Scientist: A lone lysine sits in a loop at this largely helical site on a PIN domain-containing protein from the Rhizobium/Agrobacterium group.

The target is: MSHLPFLDTNIFIYAFLDDERSSKAQEIVSKPYVTSVQAFNEFASVVRRKWPQKWGEIRRSLDGLRRMAVTVVELDVQLNASAVDLVDKYNFAFYDALMVAAALEAESTVFLSEDMHDGLTVDGRMKIVNPFTARLHA

The starting nanobody is: EVQLVESGGGVVQPGGSLRLSCAASGFTVGYYFMAWYRQAAGIERELIASISSDGDTYYVDSVKGRFTISRDNSENTMYLQMNSLRAEDTGLYYCARFDVSLPFELYWGQGTLVTVSS

In silico complex, binder last:
């Protein structure tokens, strides 16, 4: 089982921003983590659209984030099927379910996200946690 | 400005030991996430060990129990103690600093070569 947190896309986005959540997000991404190629796809899209960074700058950011990741879960047919099962079981939004499926495949026990069901335990083995609340400060 | 200089690589027999050093300038080692990466021939650089600013360490399974990452803030230097070396540990070893305060960047040294051969 992975001792490292799985990071949802919004963690990377907040680490890129300059606001009150950015300091906590930067702390998180400055330690080893697990994530999915899908998180990097969404990061590139959001950053390009909202803060028109040049593609060279986005590439350098993605290269850095990828190399700090211990595992980057790839997308395949089995992961897509697992996401459908999770939507059916937990009523997640589909891309949230895809990210949760990736985290389960990586055997993560903690899934960090701001905008999912904080405190939910998935399949009895992984907890969704909002790192921007006081509960992570233990 | 920011510079990382690796040293301590060399040729060693299987089962031997080496200690790598990463001398930093332009920043304080203890304030950053830092890591060692290894690049074998024909393979992309891979993370092998890291140390966070608060001192948490991480090791990939292939080196866990054999390698120890550490730092000495008074010398502004990060170390990698490598024991029980194997032929598959052969490669270029890079130290790196991750920076999230601007566009995300990794700062790299130039690497030090480790060769494990009989």
């Amino acid at each position: 089982m992975s001792h490292l947190p799985f990071l949802d896309t919004n963690i990377f986005i907040y680490a890129f921003l300059d606001d009150e959540r950015s300091s906590k997000a930067q702390e998180i991404v400055s330690k080893p983590y697990v994530t999915s190629v899908q998180a990097f796809n969404e990061f590139a899209s959001v950053v390009r659209r909202k803060w028109p960074q040049k593609w060279g700058e986005i590439r350098r950011s993605l290269d850095g984030l990828r190399r700090m990741a211990v595992t980057v879960v790839e997308l395949d047919v089995q992961l897509n099927a697992s996401a459908v099962d999770l939507v059916d079981k937990y009523n997640f939004a589909f891309y949230d379910a895809l990210m949760v499926a990736a985290a389960l495949e990586a055997e993560s026990t903690v899934f960090l996200s701001e905008d999912m069901h904080d405190g939910l335990t998935v399949d009895g083995r992984m907890k969704i946690v909002n790192p921007f609340t006081a509960r992570l400060h233990a | 400005e920011v510079q990382l200089v690796e040293s301590g690589g060399g040729v060693v027999q299987p089962g031997g030991s080496l200690r790598l050093s990463c001398a930093a300038s332009g920043f304080t080692v203890g304030y950053y996430f830092m890591a060692w990466y290894r690049q074998a021939a024909g393979i992309e650089r891979e993370l092998i060990a890291s140390i966070s600013s608060d001192g948490d360490t991480y090791y990939v399974d292939s080196v866990k129990g054999r390698f120890t990452i550490s730092r000495d803030n008074s010398e502004n230097t990060m170390y990698l103690q490598m024991n029980s070396l194997r032929a598959e540990d052969t490669g270029l070893y890079y130290c790196a600093r991750f920076d999230v305060s601007l566009p995300f960047e990794l700062y790299w040294g130039q690497g030090t070569l480790v060769t494990v051969s009989s």

How do its variants rank?

Colleague: Each trial is compared with the current lead, the best design so far. None of these binders has been made or assayed, so structures and outcomes alike are predictions. Numbering runs sequentially along each chain, without an antibody scheme.

Scientist: Does Y58V, in the binder's CDR2, weaken or strengthen the association?

Colleague: It is predicted to weaken it, so the starting design stays. Neither version can be placed reliably on the target, which leaves no contacts to explain the difference.

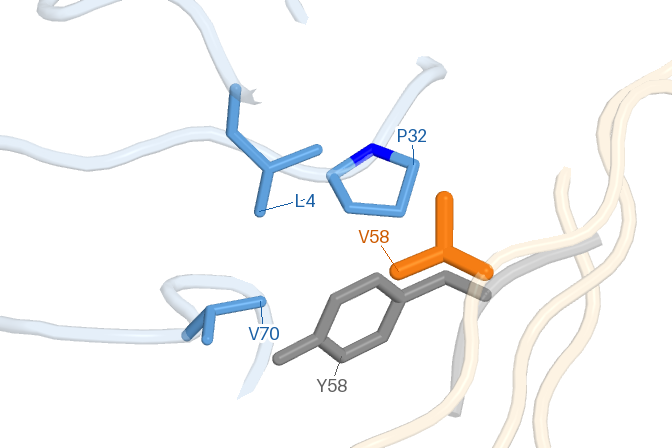
Y58V, with the old side chain in gray, the new one in orange and target L4, P32 and V70 in blue. In every panel, a dashed line is a polar contact in that particular model; the text goes by what most predictions agree on, which may be fewer bonds.

Scientist: Does S52A, also in CDR2, reduce the binder's hold?

Colleague: No, the modelled hold becomes firmer, and this is now the current lead. The binder takes a defined position, with A52 against target K31. A methyl group may suit the lysine's hydrocarbon stem better than serine's hydroxyl does.

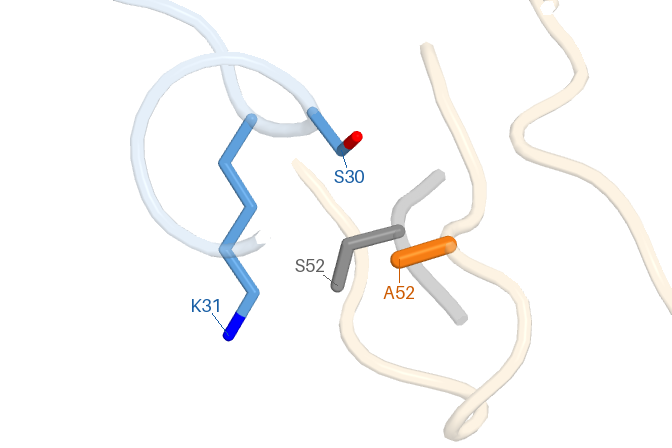
S52A beside target S30 and K31.

Scientist: Say we put F104S into CDR3. Gain, loss, or no real change?

Colleague: A large predicted loss. F104 nestles among target A15, F16, F43, S61 and L65, and with serine there is no dependable binding arrangement. A small polar side chain probably cannot fill this mostly hydrophobic pocket.

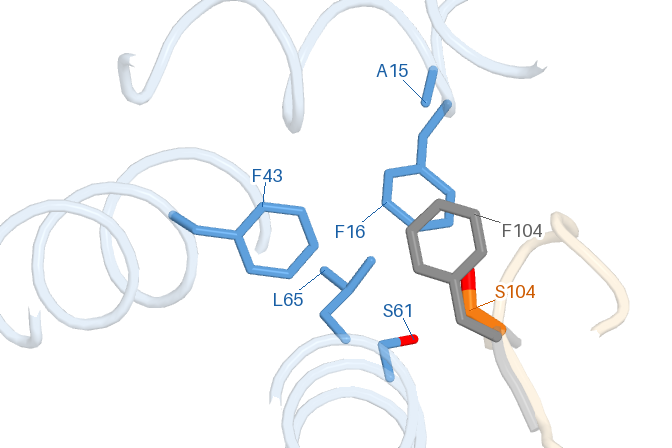
F104S among target A15, F16, F43, S61 and L65.

Scientist: Is the CDR3 variant F98M a stronger or weaker binder than the current lead?

Colleague: Weaker, by prediction. F98 lies against target V29, S30 and M68. Methionine keeps S30 and M68 but loses V29, and binder F104 parts from target F43. The rigid ring may support the surrounding packing better than a flexible chain.

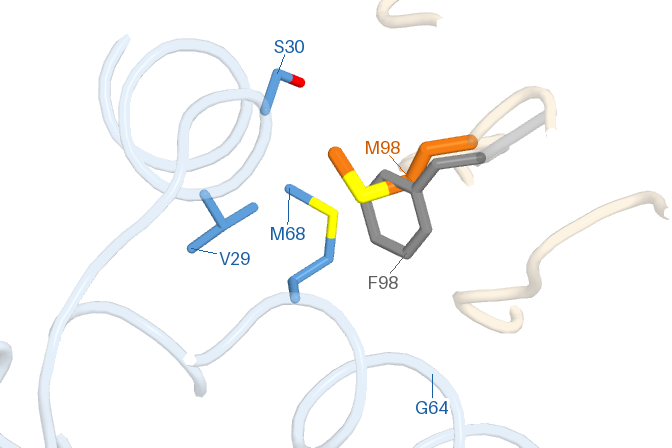
F98M near target V29, S30, G64 and M68.

Scientist: Could L106D, further along CDR3, cost some grip?

Colleague: No, the computed grip stays about as before, and leucine is retained. L106 touches target G64 and R67, whereas aspartate forms a salt bridge with R67. Other contacts shift too, with binder V100 moving from target Q26 to F16 and V29. The charge pair may simply offset the lost packing.

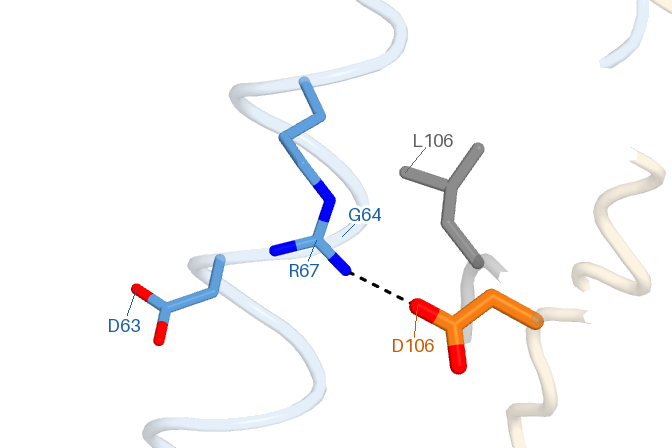
L106D near target D63, G64 and R67.

Scientist: With V100Y in CDR3, does the binder become less sticky?

Colleague: Yes, it is expected to be far less sticky. V100 rests against target Q26, and the tyrosine variant has no clear placement. The ring may be too bulky for that spot.

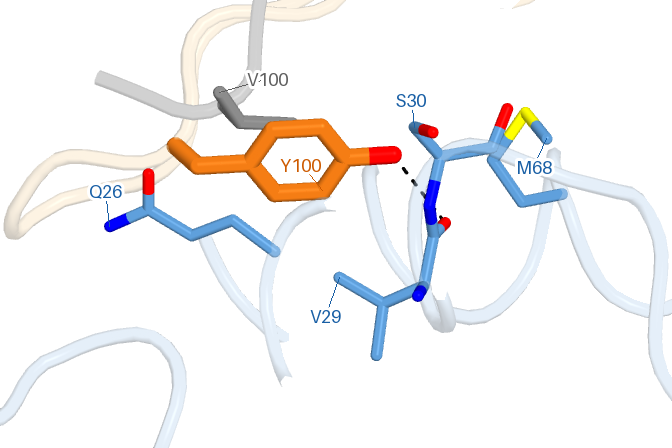
V100Y near target Q26, V29, S30 and M68.

Scientist: Do D56Q in CDR2 and P103T in CDR3 together weaken or strengthen the association?

Colleague: They weaken it in the model. D56's salt bridge to target K31 becomes a neutral hydrogen bond plus packing. Binder position 103 trades contact with target R60 for a backbone hydrogen bond to S61. Losing either the charge or proline's stiffness could be responsible.

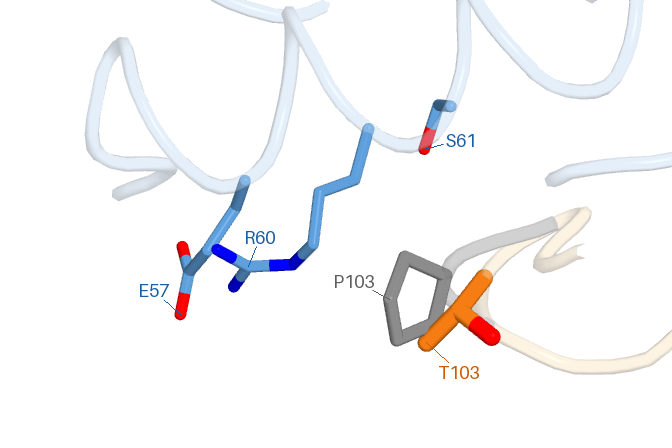
P103T near target E57, R60 and S61.

Scientist: Do V29L and Y31S, in the binder's own CDR1, reduce its hold?

Colleague: No, the predicted hold is firmer, and both swaps join S52A in the current lead. Neither position touches the target consistently, before or after. In CDR3, P103 leaves target R60, replaces binder L102 against target F16 and gains a backbone hydrogen bond to S61. The effect seems indirect and cannot be assigned to either swap alone.

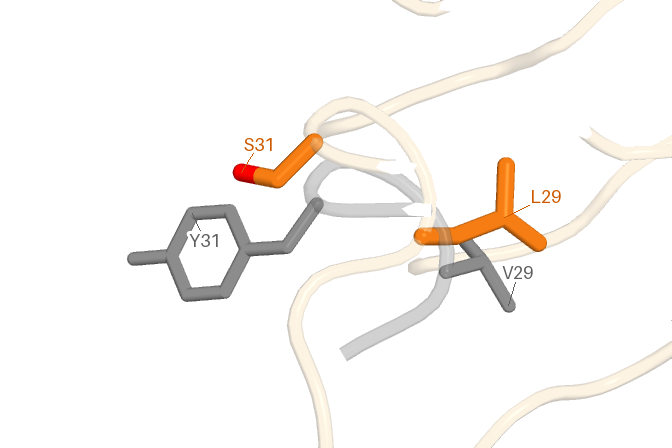
Binder swaps V29L and Y31S, with no target residue close enough to draw.

Scientist: Say we combine D54L in CDR2 with F104H. Gain, loss, or no real change?

Colleague: A large computed loss. D54 pairs with target K31 and F104 fills the hydrophobic pocket, while the variant has no trustworthy placement. Leucine removes a charge and histidine brings polarity to a greasy site, so either could hurt.

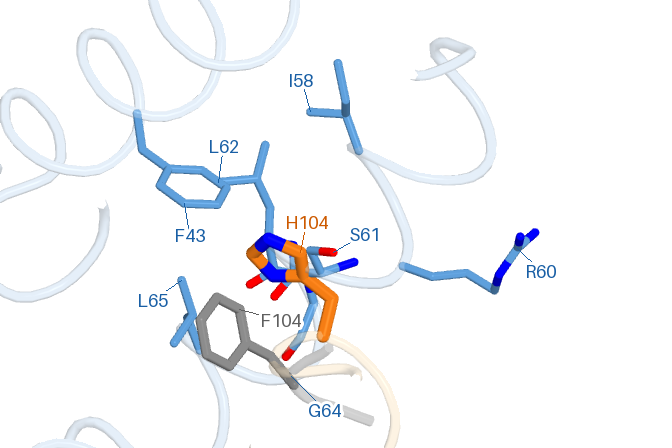
F104H laid onto the earlier design's pose, near target F43, S61, G64 and L65.

Scientist: Is a variant with F104L and L106F stronger or weaker than the current lead?

Colleague: Much weaker, as modelled. L104 keeps target F16, S61 and L65 and adds a backbone hydrogen bond to S61, but no longer reaches A15 or F43. F106 extends leucine's contact with target R67 to G64 and M68. An underfilled pocket plausibly outweighs that wider contact, though the two swaps cannot be separated.

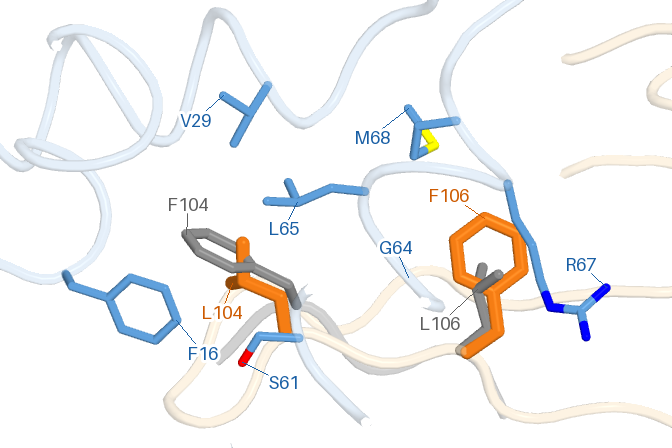
F104L and L106F near target F16, S61, G64, L65, R67 and M68.

Scientist: Could D54Q with P103L cost some grip?

Colleague: Yes, the predicted grip loosens sharply. In the current lead, D54 bridges to target K31, while P103 touches target F16 and makes a backbone hydrogen bond to S61. The variant cannot be positioned reliably. Again a charge and a proline go together, so the cause is uncertain.

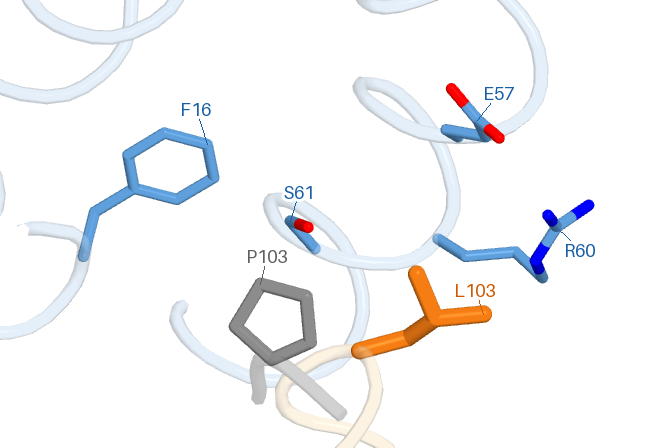
P103L laid onto the earlier design's pose, near target F16, E57, R60 and S61.

Scientist: With F33Y in CDR1, does the binder become less sticky?

Colleague: Yes, less sticky by prediction. Both rings contact target S30, K31, P32 and M68, but the binder's framework residues Y37 and L47 lose their packing against target R67 and P32, respectively. Accommodating the hydroxyl may nudge the binder aside.

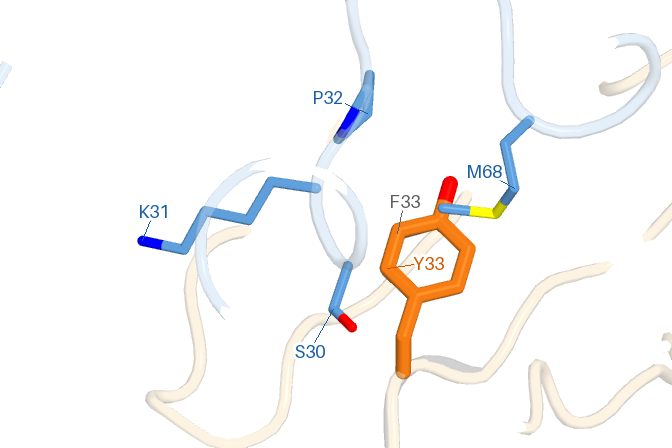
F33Y beside target S30, K31, P32 and M68.

Scientist: Does L106W weaken or strengthen the association?

Colleague: It is computed to strengthen it, and the swap enters the current lead. Leucine here touches only target R67. Tryptophan spans G64, R67 and M68 and hydrogen-bonds to the backbone of G64. Glycine leaves the helix surface open, which probably suits a broad ring with a hydrogen-bond donor. Binder F104 also gains target G64, although some contacts lapse, including binder F98's with target V29.

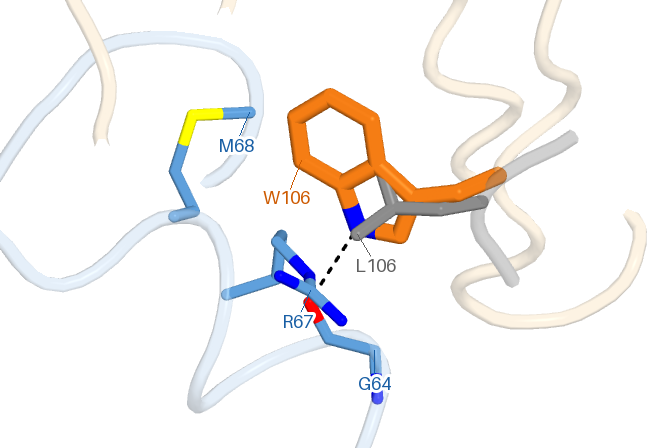
L106W beside target G64, R67 and M68.

Scientist: Does F98L reduce the hold?

Colleague: Yes, the expected hold is greatly reduced. F98 touches target S30 and M68, and leucine keeps only M68. Among other shifts, binder F104 loses target F43, just as it does with methionine at 98. That suggests the ring at 98 helps seat F104.

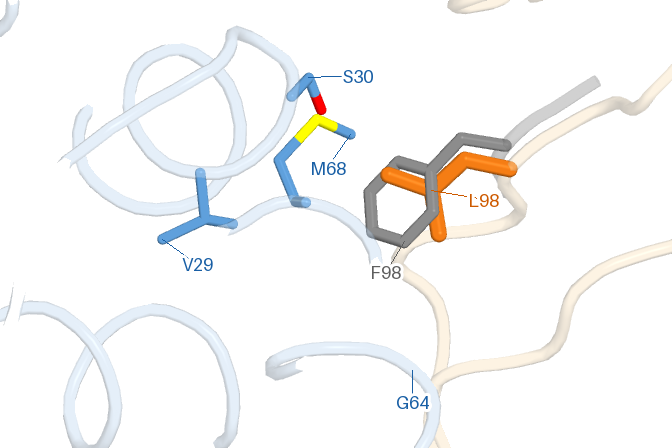
F98L near target V29, S30, G64 and M68.

Scientist: Say we introduce W106Y. Gain, loss, or no real change?

Colleague: A large loss in predicted binding. W106 covers target G64, R67 and M68, whereas tyrosine yields no well-defined complex. Aromatic character alone seems insufficient, and tyrosine's shape and hydroxyl position may fit poorly. The contacts don't explain why leucine and aspartate are tolerated in an earlier design.

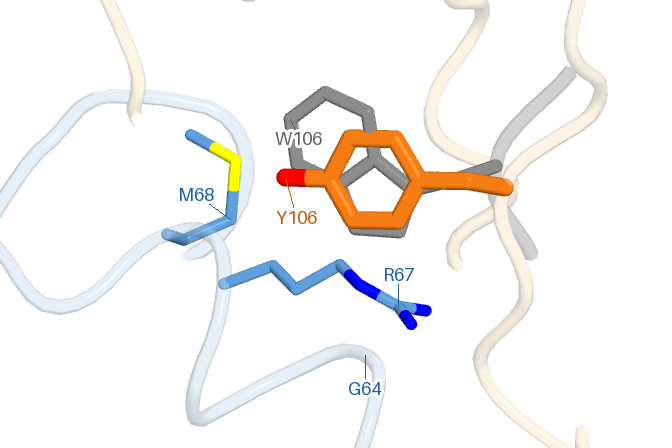
W106Y beside target G64, R67 and M68.

Scientist: Is a variant with Y58N and V100T stronger or weaker than the current lead?

Colleague: Far weaker in the model. Y58 covers target L4, P32 and V70, and V100 meets target Q26, but the variant has no reliable placement. Both swaps replace nonpolar surface with polar groups. The earlier Y58V result hints that the ring matters, though V100T may contribute.

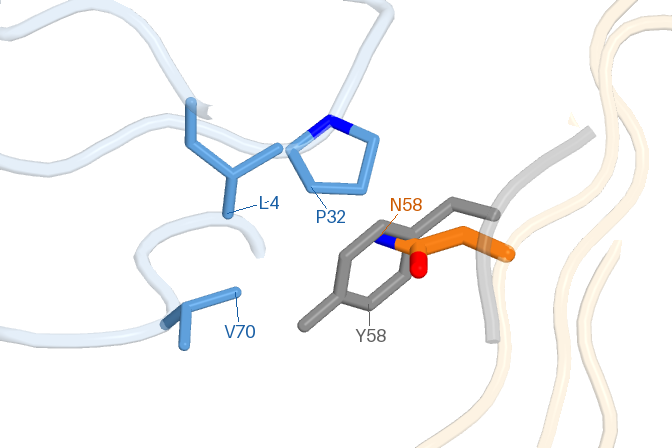
Y58N near target L4, P32 and V70.

Scientist: Which design ranks best overall?

Colleague: The binder carrying V29L, Y31S, S52A and L106W. It is predicted to bind far better than the start, with a confidently modelled interface.

Its sequence is: EVQLVESGGGVVQPGGSLRLSCAASGFTLGSYFMAWYRQAAGIERELIASIASDGDTYYVDSVKGRFTISRDNSENTMYLQMNSLRAEDTGLYYCARFDVSLPFEWYWGQGTLVTVSS

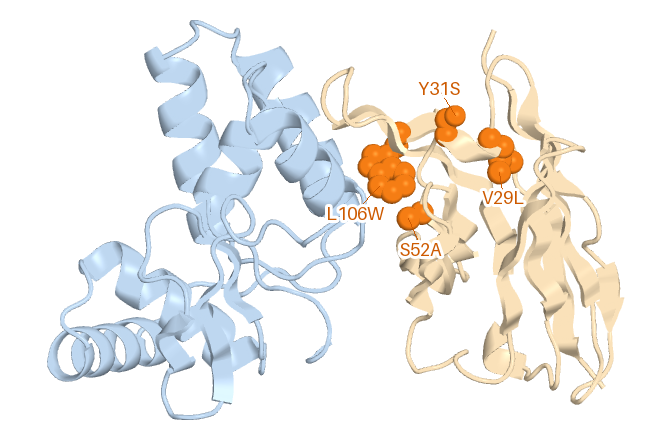
The final complex, with the target pale blue, the binder pale orange and the V29L, Y31S, S52A and L106W side chains as orange spheres.

Scientist: So what does this target want from a binder?

Colleague: The predictions favor particular aromatic shapes. In CDR3, they favor F104 in the pocket lined by target A15, F16, F43 and L65, F98 against target S30 and M68, and W106 across target G64, R67 and M68. Binder F33 and Y58 cover the patch around target P32, while framework Y37 and W108 meet target R67.

Around target K31, they favor a small nonpolar A52 and the acidic D54 and D56, although those acids change only in paired swaps. The same caution applies to binder P103, L29 and S31. A compact valine suits position 100, against target Q26.

They argue against smaller or more polar residues at 104, methionine or leucine at 98, losing the ring at 58, and tyrosine at 33, 100 or 106. At this site, even a chemically similar side chain can lower predicted binding.